Researcher: The target is a YbjN domain-containing protein from Bacteroidales: MRQEEIVNEIIKKCGNAEIIPSMGWHFMYNGRNFFYITGKDDGMIRFCIPHLVKADGYDVTQLSEAINDTNRSVKFIKVVKLDCGSVSLNYDHKTSPDETAADIVSHIITALDFASAYLLNKLKRK

The starting antibody Fv, numbered sequentially along its heavy (H:) and light (L:) chains, is: VH: QVQLQESGPGLVKPSQTLSLTCSFSGFKLTGDYVIVGWIRQPSGKGLEWLAHILANDDKSYNPSLKSRLTISKDTSKNQVSLKITSVTAADTAVYFCAHIKFIPYYFDYWGQGTLVTVSS VL: DIQMTQSTSSLSASVGDRVTITCRASQSIIRGLNWYQQKPGKAVKLLIYYASSLASGVPSRFSGSGSGTDYTLTISSLQQEDFATYFCQQGYNPSTTFGQGTKLEIK

Computed backbone of the complex, before any changes:
Amino acid sequence: MRQEEIVNEIIKKCGNAEIIPSMGWHFMYNGRNFFYITGKDDGMIRFCIPHLVKADGYDVTQLSEAINDTNRSVKFIKVVKLDCGSVSLNYDHKTSPDETAADIVSHIITALDFASAYLLNKLKRK
Amino acid sequence: QVQLQESGPGLVKPSQTLSLTCSFSGFKLTGDYVIVGWIRQPSGKGLEWLAHILANDDKSYNPSLKSRLTISKDTSKNQVSLKITSVTAADTAVYFCAHIKFIPYYFDYWGQGTLVTVSS
Amino acid sequence: DIQMTQSTSSLSASVGDRVTITCRASQSIIRGLNWYQQKPGKAVKLLIYYASSLASGVPSRFSGSGSGTDYTLTISSLQQEDFATYFCQQGYNPSTTFGQGTKLEIK
């Protein structure tokens, strides 16, 4: 699966993609910033939503519980709190010979968008 | 092309165990992202999800039927099986297997269905 | 236990009509709503996933919308082949549930 095929599917689904030198591709979907992280390994695909929330805006216990709940409840998504205090979501996918970019890219974008909304819903005060 | 085919007994007596097999092609039960599941539809009624299984053997069951359901897979045969114990007339339905995308869960390819009748 | 309600069980329409089918969830499902078409003697087909994403090979006259608890499927100009039963389904959690279905009949 080639980078060009992946980017073509991003544009098809989201209507936009912008190359970020030495990192990958930035695009917008449903009002969120997404990144397709290009690496040196053709066997792995990484998409992420960086900086979804800042940790210092939440009670430590509330944030930890929401992150843990999201990781337990939404499969294949990794929600991480970075050392800088940013909370980001990652989808890492190991490709197989039987998969096409059309099948995988749309799914990954949908899954990340859903997981971000899931986390934000858990962080609501009530 | 993704294809799924159900096979089952057609007729089962009350109190027996109903056994169903889904045979599929166009994908394999390997890797982390393959999900197969079972849905049933009684005559003239709606769709009821029963169970699904991931390639890593993670399983989910309809809570109202969980005590009677067992889902399993045979990766070498590209098959997924469902057993329903202690059947009654209420288990008479068309049974479908389907390929599932996760997160959110949706059924992107379905088999044609197999009718199972529970009768004395 | 997330209950999905399709308040209309049967709907009559003519070829060329604009048709809207509604679905309500008992709690927010955060766009985890999918739509299916079932015709007698045919396999069930996915039409719409994630509230508004069109499945592969589905004609552009089908569209989905909604968020939270309220969702709609729209057929912009009804065709002869669109007379079928339509189901919504929540994929918000692994214990997925379907609406009761809406049968679209020729008028």

Modeller: The structures are computed, and every statement about binding is a prediction drawn from them, not a measurement.

Researcher: What does H:F102->I in CDR-H3 do?

Modeller: The model finds this mutant more likely to bind, and it becomes the reference for comparison. Phenylalanine lies against target F76 and H107. Isoleucine keeps F76 and the backbone hydrogen bond to H107, but shifts its packing to target K75, which H:L54 stops touching. A smaller hydrophobic side chain may fit this loop better.

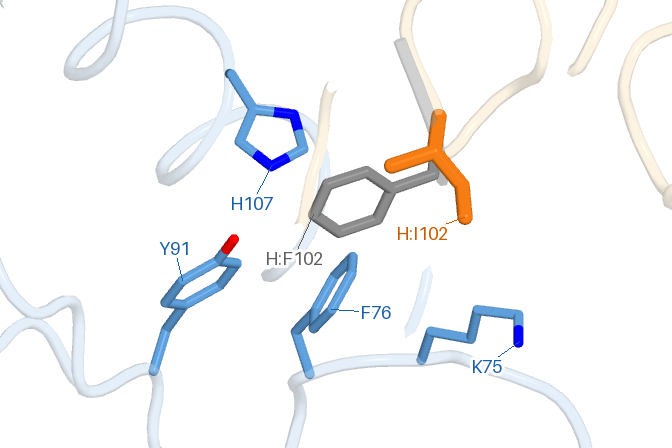
H:F102->I, with the old side chain gray, the new one orange, and target K75, F76 and H107 blue. These views use one predicted model apiece and draw its polar contacts as dashes; the text counts only contacts that most of the models share.

Researcher: And H:D32->R, reversing a charge in CDR-H1?

Modeller: Predicted binding is about the same, so the reference stays. Both side chains rest against target F76, suggesting that this contact cares little about charge.

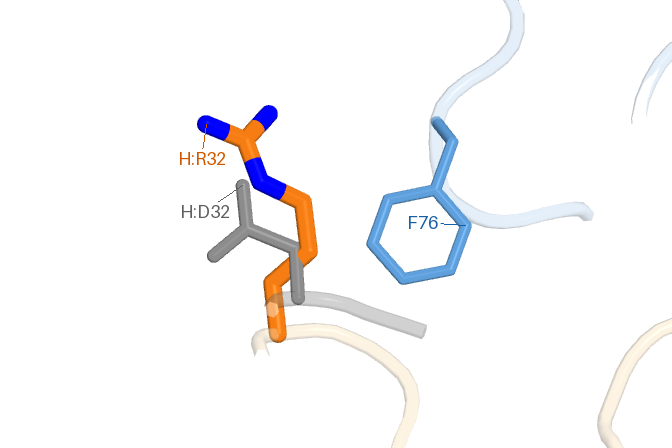
H:D32->R beside target F76.

Researcher: What about removing the neighbouring hydroxyl with H:Y33->F?

Modeller: That is about as likely to bind, by the model, and tyrosine stays. The ring still meets target F76 and H93, losing the hydrogen bond to E99 while adding contact with H107. Either these changes offset each other or the ring does most of the work.

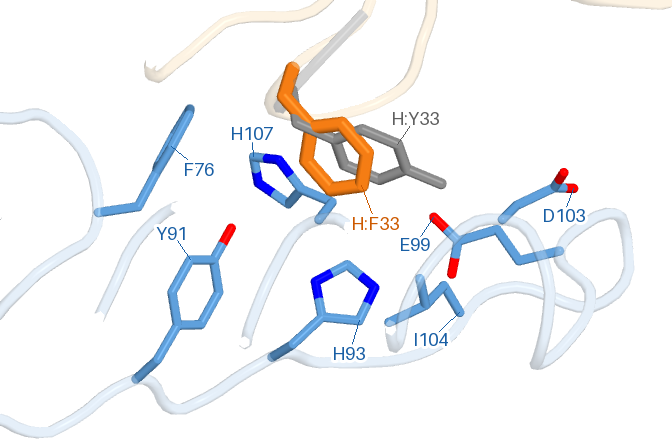
H:Y33->F among target F76, H93, E99 and H107.

Researcher: How does H:D32->E fare?

Modeller: The prediction hardly moves, and the mutation is not kept. The longer acid only grazes target F76, so close packing from this position seems to contribute little.

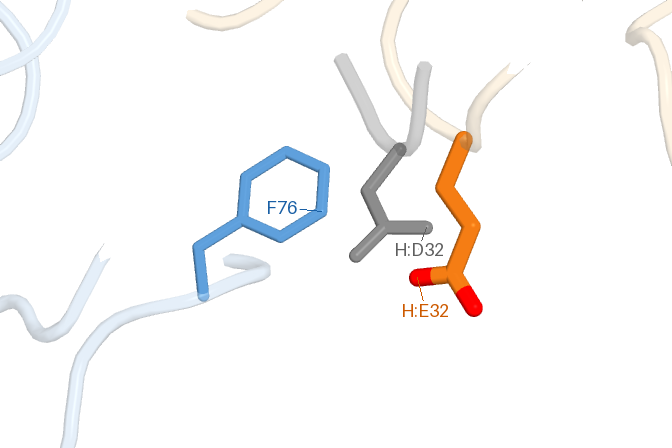
H:D32->E next to target F76.

Researcher: Suppose H:Y33->F comes with H:I103->F in CDR-H3 and L:I30->K in CDR-L1.

Modeller: Binding becomes far less likely in the model, so all three are dropped. In the reference, H:I103 nestles among target V74, K75, A111 and F114, while L:I30 covers F114, A117, Y118 and N121. The mutant cannot be placed reliably. A bulky ring might crowd the first site, or a charge might disturb the second. H:Y33->F is neutral alone, but neither other mutation is isolated.

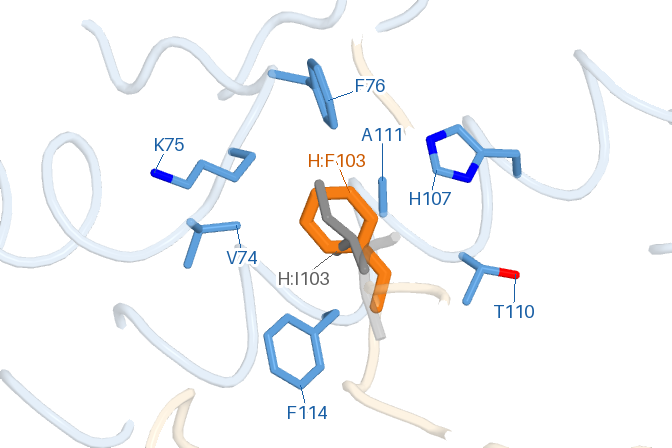
H:I103->F amid target V74, K75, A111 and F114.

Researcher: What happens with H:I102->E?

Modeller: It is less likely to bind, by the model, and isoleucine stays. Glutamate forms a salt bridge with target K75 but gives up F76 and the backbone hydrogen bond to H107. Also lost are the H:D58 bridge to K75, the H:D32 contact with F76 and the H:Y33 bond to E99. The new charge pair seems to replace an existing one at the cost of packing.

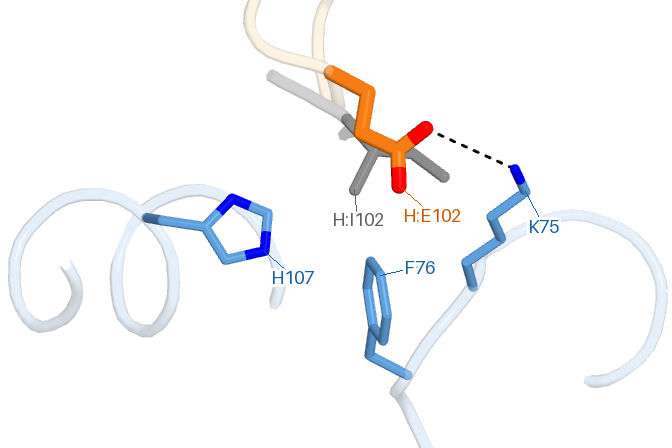
H:I102->E with target K75, F76 and H107.

Researcher: And L:Y92->R in CDR-L3?

Modeller: The model rates it far less likely to bind, leaving the reference unchanged. Tyrosine lies against F114 and Y118 on a target helix. There is no dependable structure for the arginine mutant, but a flexible, charged chain is probably a poor substitute for a ring against these aromatics.

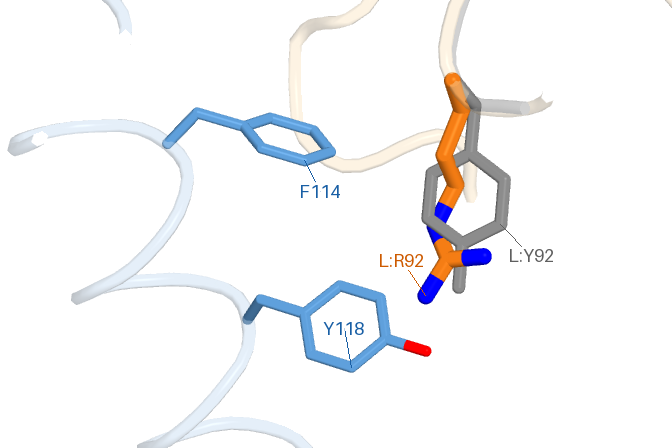
L:Y92->R laid onto the reference pose, beside target F114 and Y118.

Researcher: What does L:Y50->S do in CDR-L2?

Modeller: It makes predicted binding far less likely and is discarded. Tyrosine spans target T110, D113 and F114, hydrogen bonding to D113 and the backbone of F114. The mutant's position is uncertain. Serine retains a hydroxyl but presumably lacks the reach and surface to cover this stretch of helix.

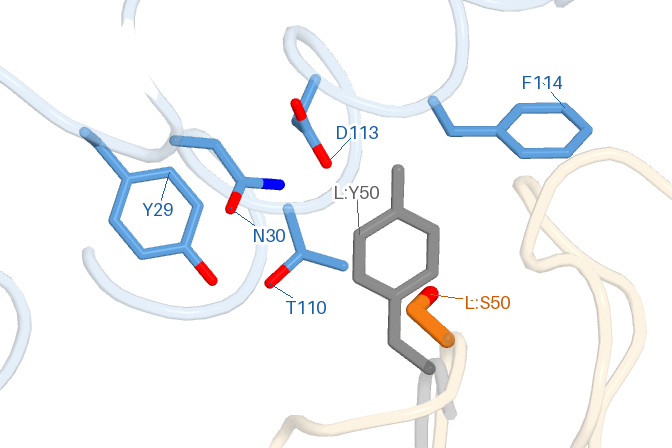
L:Y50->S facing target T110, D113 and F114.

Researcher: How about L:R31->I in CDR-L1?

Modeller: This mutant is far less likely to bind, by the model, so arginine remains. It only brushes target N30, and the mutant has no reliable placement, so the contacts do not explain so large a drop.

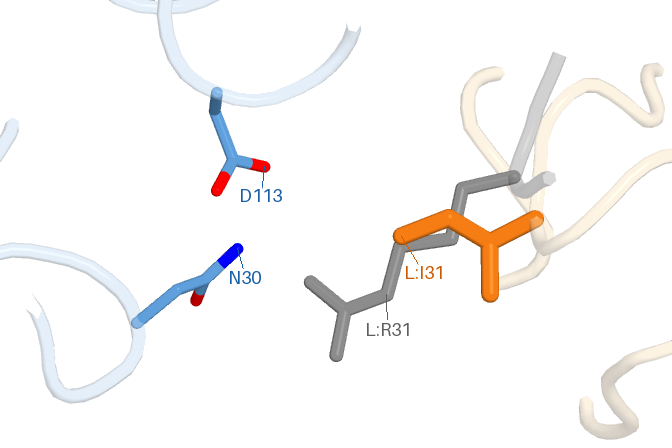
L:R31->I near target N30 and D113.

Researcher: And the framework mutation L:Y49->K?

Modeller: The modelled likelihood of binding falls sharply, and the reference holds. Tyrosine hydrogen bonds to target S106, whereas lysine's contacts cannot be assigned with confidence. The rigid ring may position a polar group in a way that lysine cannot, and a positive charge may be unwelcome near target K13.

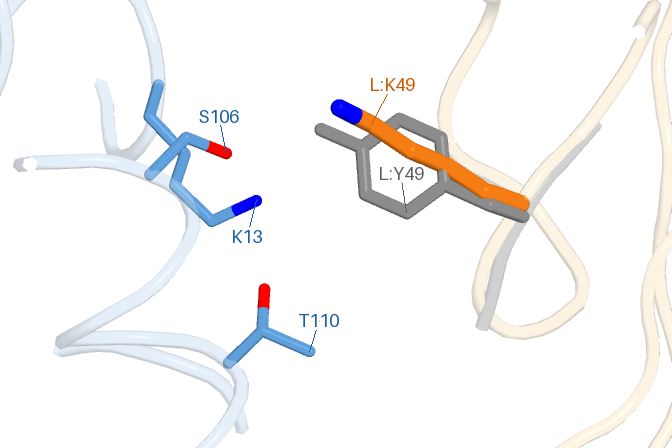
L:Y49->K with target K13, S106 and T110.

Researcher: What about H:K101->H and H:I103->L in CDR-H3, together with L:R31->N?

Modeller: The combination is far less likely to bind, by the model, and is set aside. H:K101 and L:R31 only skim target D103 and N30, respectively, while H:I103 fits between the V74 loop and the F114 helix. No trustworthy arrangement emerges for the mutant. Leucine's different branching could matter, as could losing L:R31 again, but the effects cannot be separated.

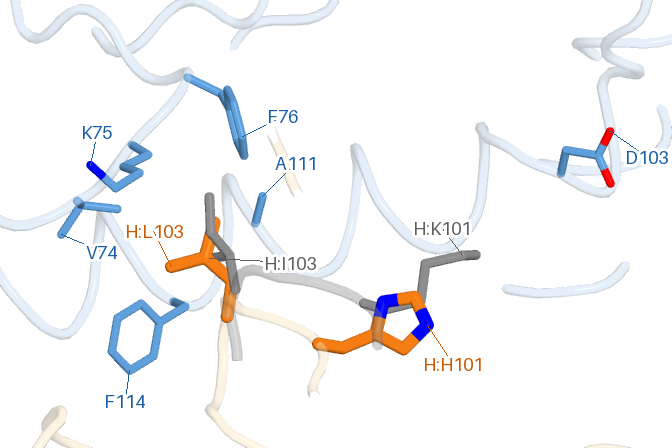
H:I103->L and H:K101->H with target V74, K75, D103, A111 and F114.

Researcher: What comes of combining H:D32->R, H:N56->D in CDR-H2 and L:I30->A?

Modeller: Together they make binding more likely in the model, and all three enter the reference. H:N56 has no lasting target contact, but aspartate forms a salt bridge with target K75. H:R32 still meets F76, and L:A30 retains only A117 from isoleucine's broader patch. Elsewhere, H:L54 regains K75, H:P104 gains F114, and H:Y33 moves its hydrogen bond from E99 to H93. The added charge pair plausibly helps, though no mutant isolates it.

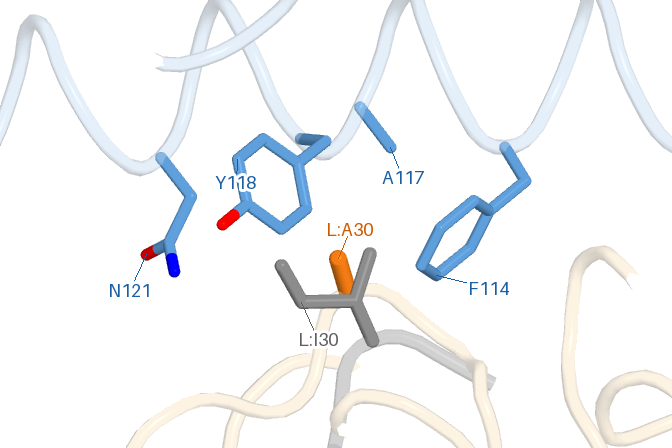
L:I30->A beside target F114, A117, Y118 and N121.

Researcher: From there, what of H:R32->W, H:L54->D and H:P104->I, one in each heavy-chain CDR?

Modeller: That mutant is predicted to be less likely to bind, so none is kept. Tryptophan adds target H93 and H107 to F76, aspartate swaps packing against K75 for a salt bridge, and isoleucine keeps proline's contact with F114. However, H:Y33 no longer packs against H93, and H:I103 loses V74 and K75. The new contacts may come at the expense of more useful ones, with no single mutation clearly responsible.

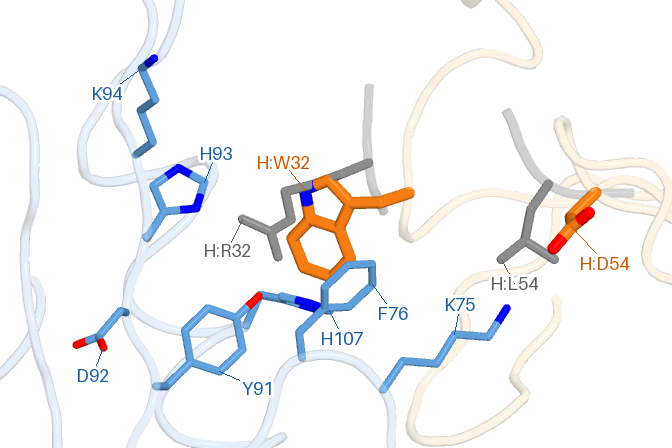
H:R32->W and H:L54->D with target K75, F76, H93 and H107.

Researcher: What does H:G31->T do in CDR-H1?

Modeller: By the model, it is more likely to bind, and it becomes the reference. Neither residue touches the target steadily, and H:Y33 loses its hydrogen bond to target H93, so the contacts do not explain the gain. Replacing flexible glycine might steady the loop.

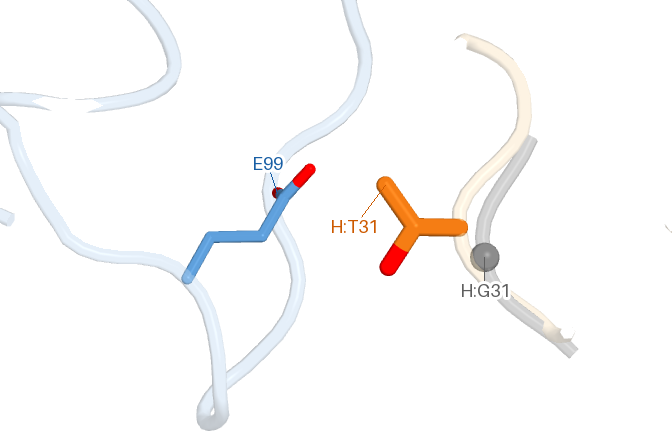
H:G31->T near target E99.

Researcher: And H:I35->G in the same CDR?

Modeller: The predicted likelihood of binding rises, so this is carried forward too. Position 35 has no stable target contact before or after, but H:T31 now rests against target E99, and H:K101 forms a salt bridge with D103. Removing bulk may let the neighbouring loops settle differently.

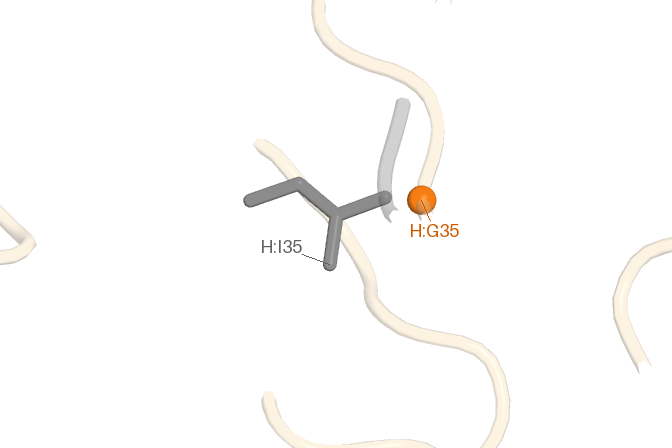
H:I35->G, with no target residue close enough to draw.

Researcher: How does L:Y50->I compare?

Modeller: It comes out less likely to bind in the model, and tyrosine stays. Isoleucine touches target T110 but loses the packing and hydrogen bonds at D113 and F114. L:A30 picks up N121, while the H:K101 bridge to D103 disappears. Taken with the serine mutant, this suggests that neither a hydroxyl nor hydrophobic bulk alone replaces tyrosine.

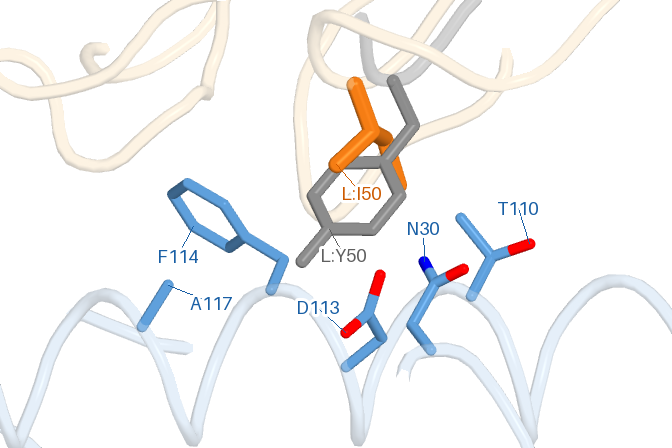
L:Y50->I facing target T110, D113 and F114.

Researcher: What if H:R32->D restores the starting residue?

Modeller: The model sees no appreciable difference, so arginine remains. Aspartate keeps the contact with target F76 but lacks arginine's hydrogen bond to the backbone of D92. That bond appears dispensable, consistent with this position's earlier indifference to charge.

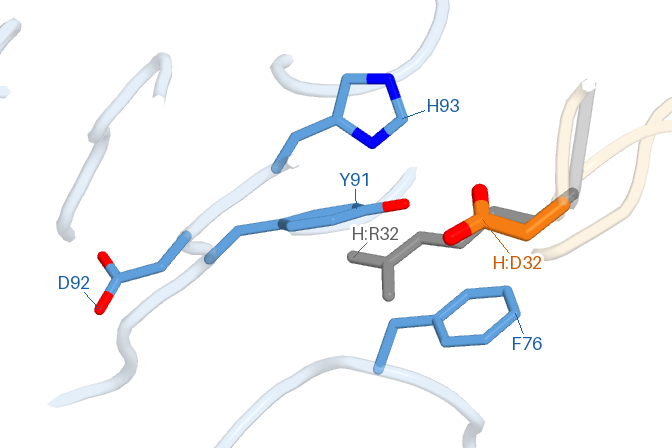
H:R32->D beside target F76 and D92.

Researcher: Which design ranks highest overall?

Modeller: The current reference, which is far more likely to bind than the start, by the model. It carries H:G31->T, H:D32->R, H:I35->G, H:N56->D, H:F102->I and L:I30->A: VH: QVQLQESGPGLVKPSQTLSLTCSFSGFKLTTRYVGVGWIRQPSGKGLEWLAHILADDDKSYNPSLKSRLTISKDTSKNQVSLKITSVTAADTAVYFCAHIKIIPYYFDYWGQGTLVTVSS VL: DIQMTQSTSSLSASVGDRVTITCRASQSIARGLNWYQQKPGKAVKLLIYYASSLASGVPSRFSGSGSGTDYTLTISSLQQEDFATYFCQQGYNPSTTFGQGTKLEIK

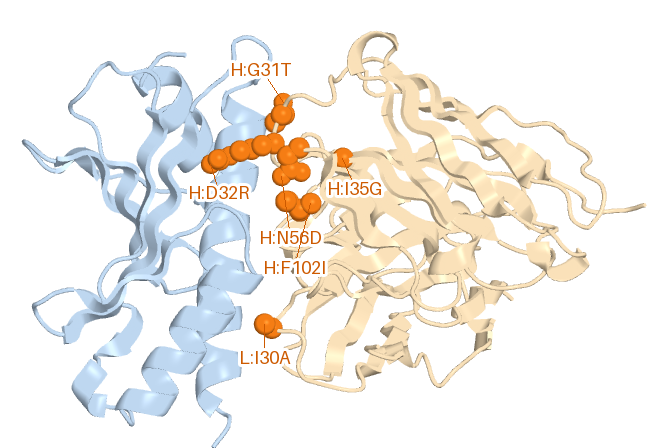
The final complex, with the target pale blue, the binder pale orange and side chains that differ from the start as orange spheres.

Researcher: So what does this target want from a binder?

Modeller: The predictions favor covering both the target's V74 to F76 loop and its helix around F114. At the loop, they favor branched hydrophobic side chains at H:I102 and H:I103, with H:L54 against target K75 and the acids H:D56 and H:D58 pairing with its charge. Nearby, either tyrosine or phenylalanine serves at H:33, and H:32 accepts either charge. Threonine at H:31 and glycine at H:35 are preferred, probably for their effects on loop shape.

Along the helix, the predictions favor tyrosines that combine a ring with hydrogen bonding: L:Y49 at target S106, L:Y50 across T110, D113 and F114, and L:Y92 at F114, Y118 and N121. Alanine suffices at L:30 in the combination tried. They argue against replacing those tyrosines or L:R31, putting an acid at H:102, or adding contacts that cost H:I103 its packing.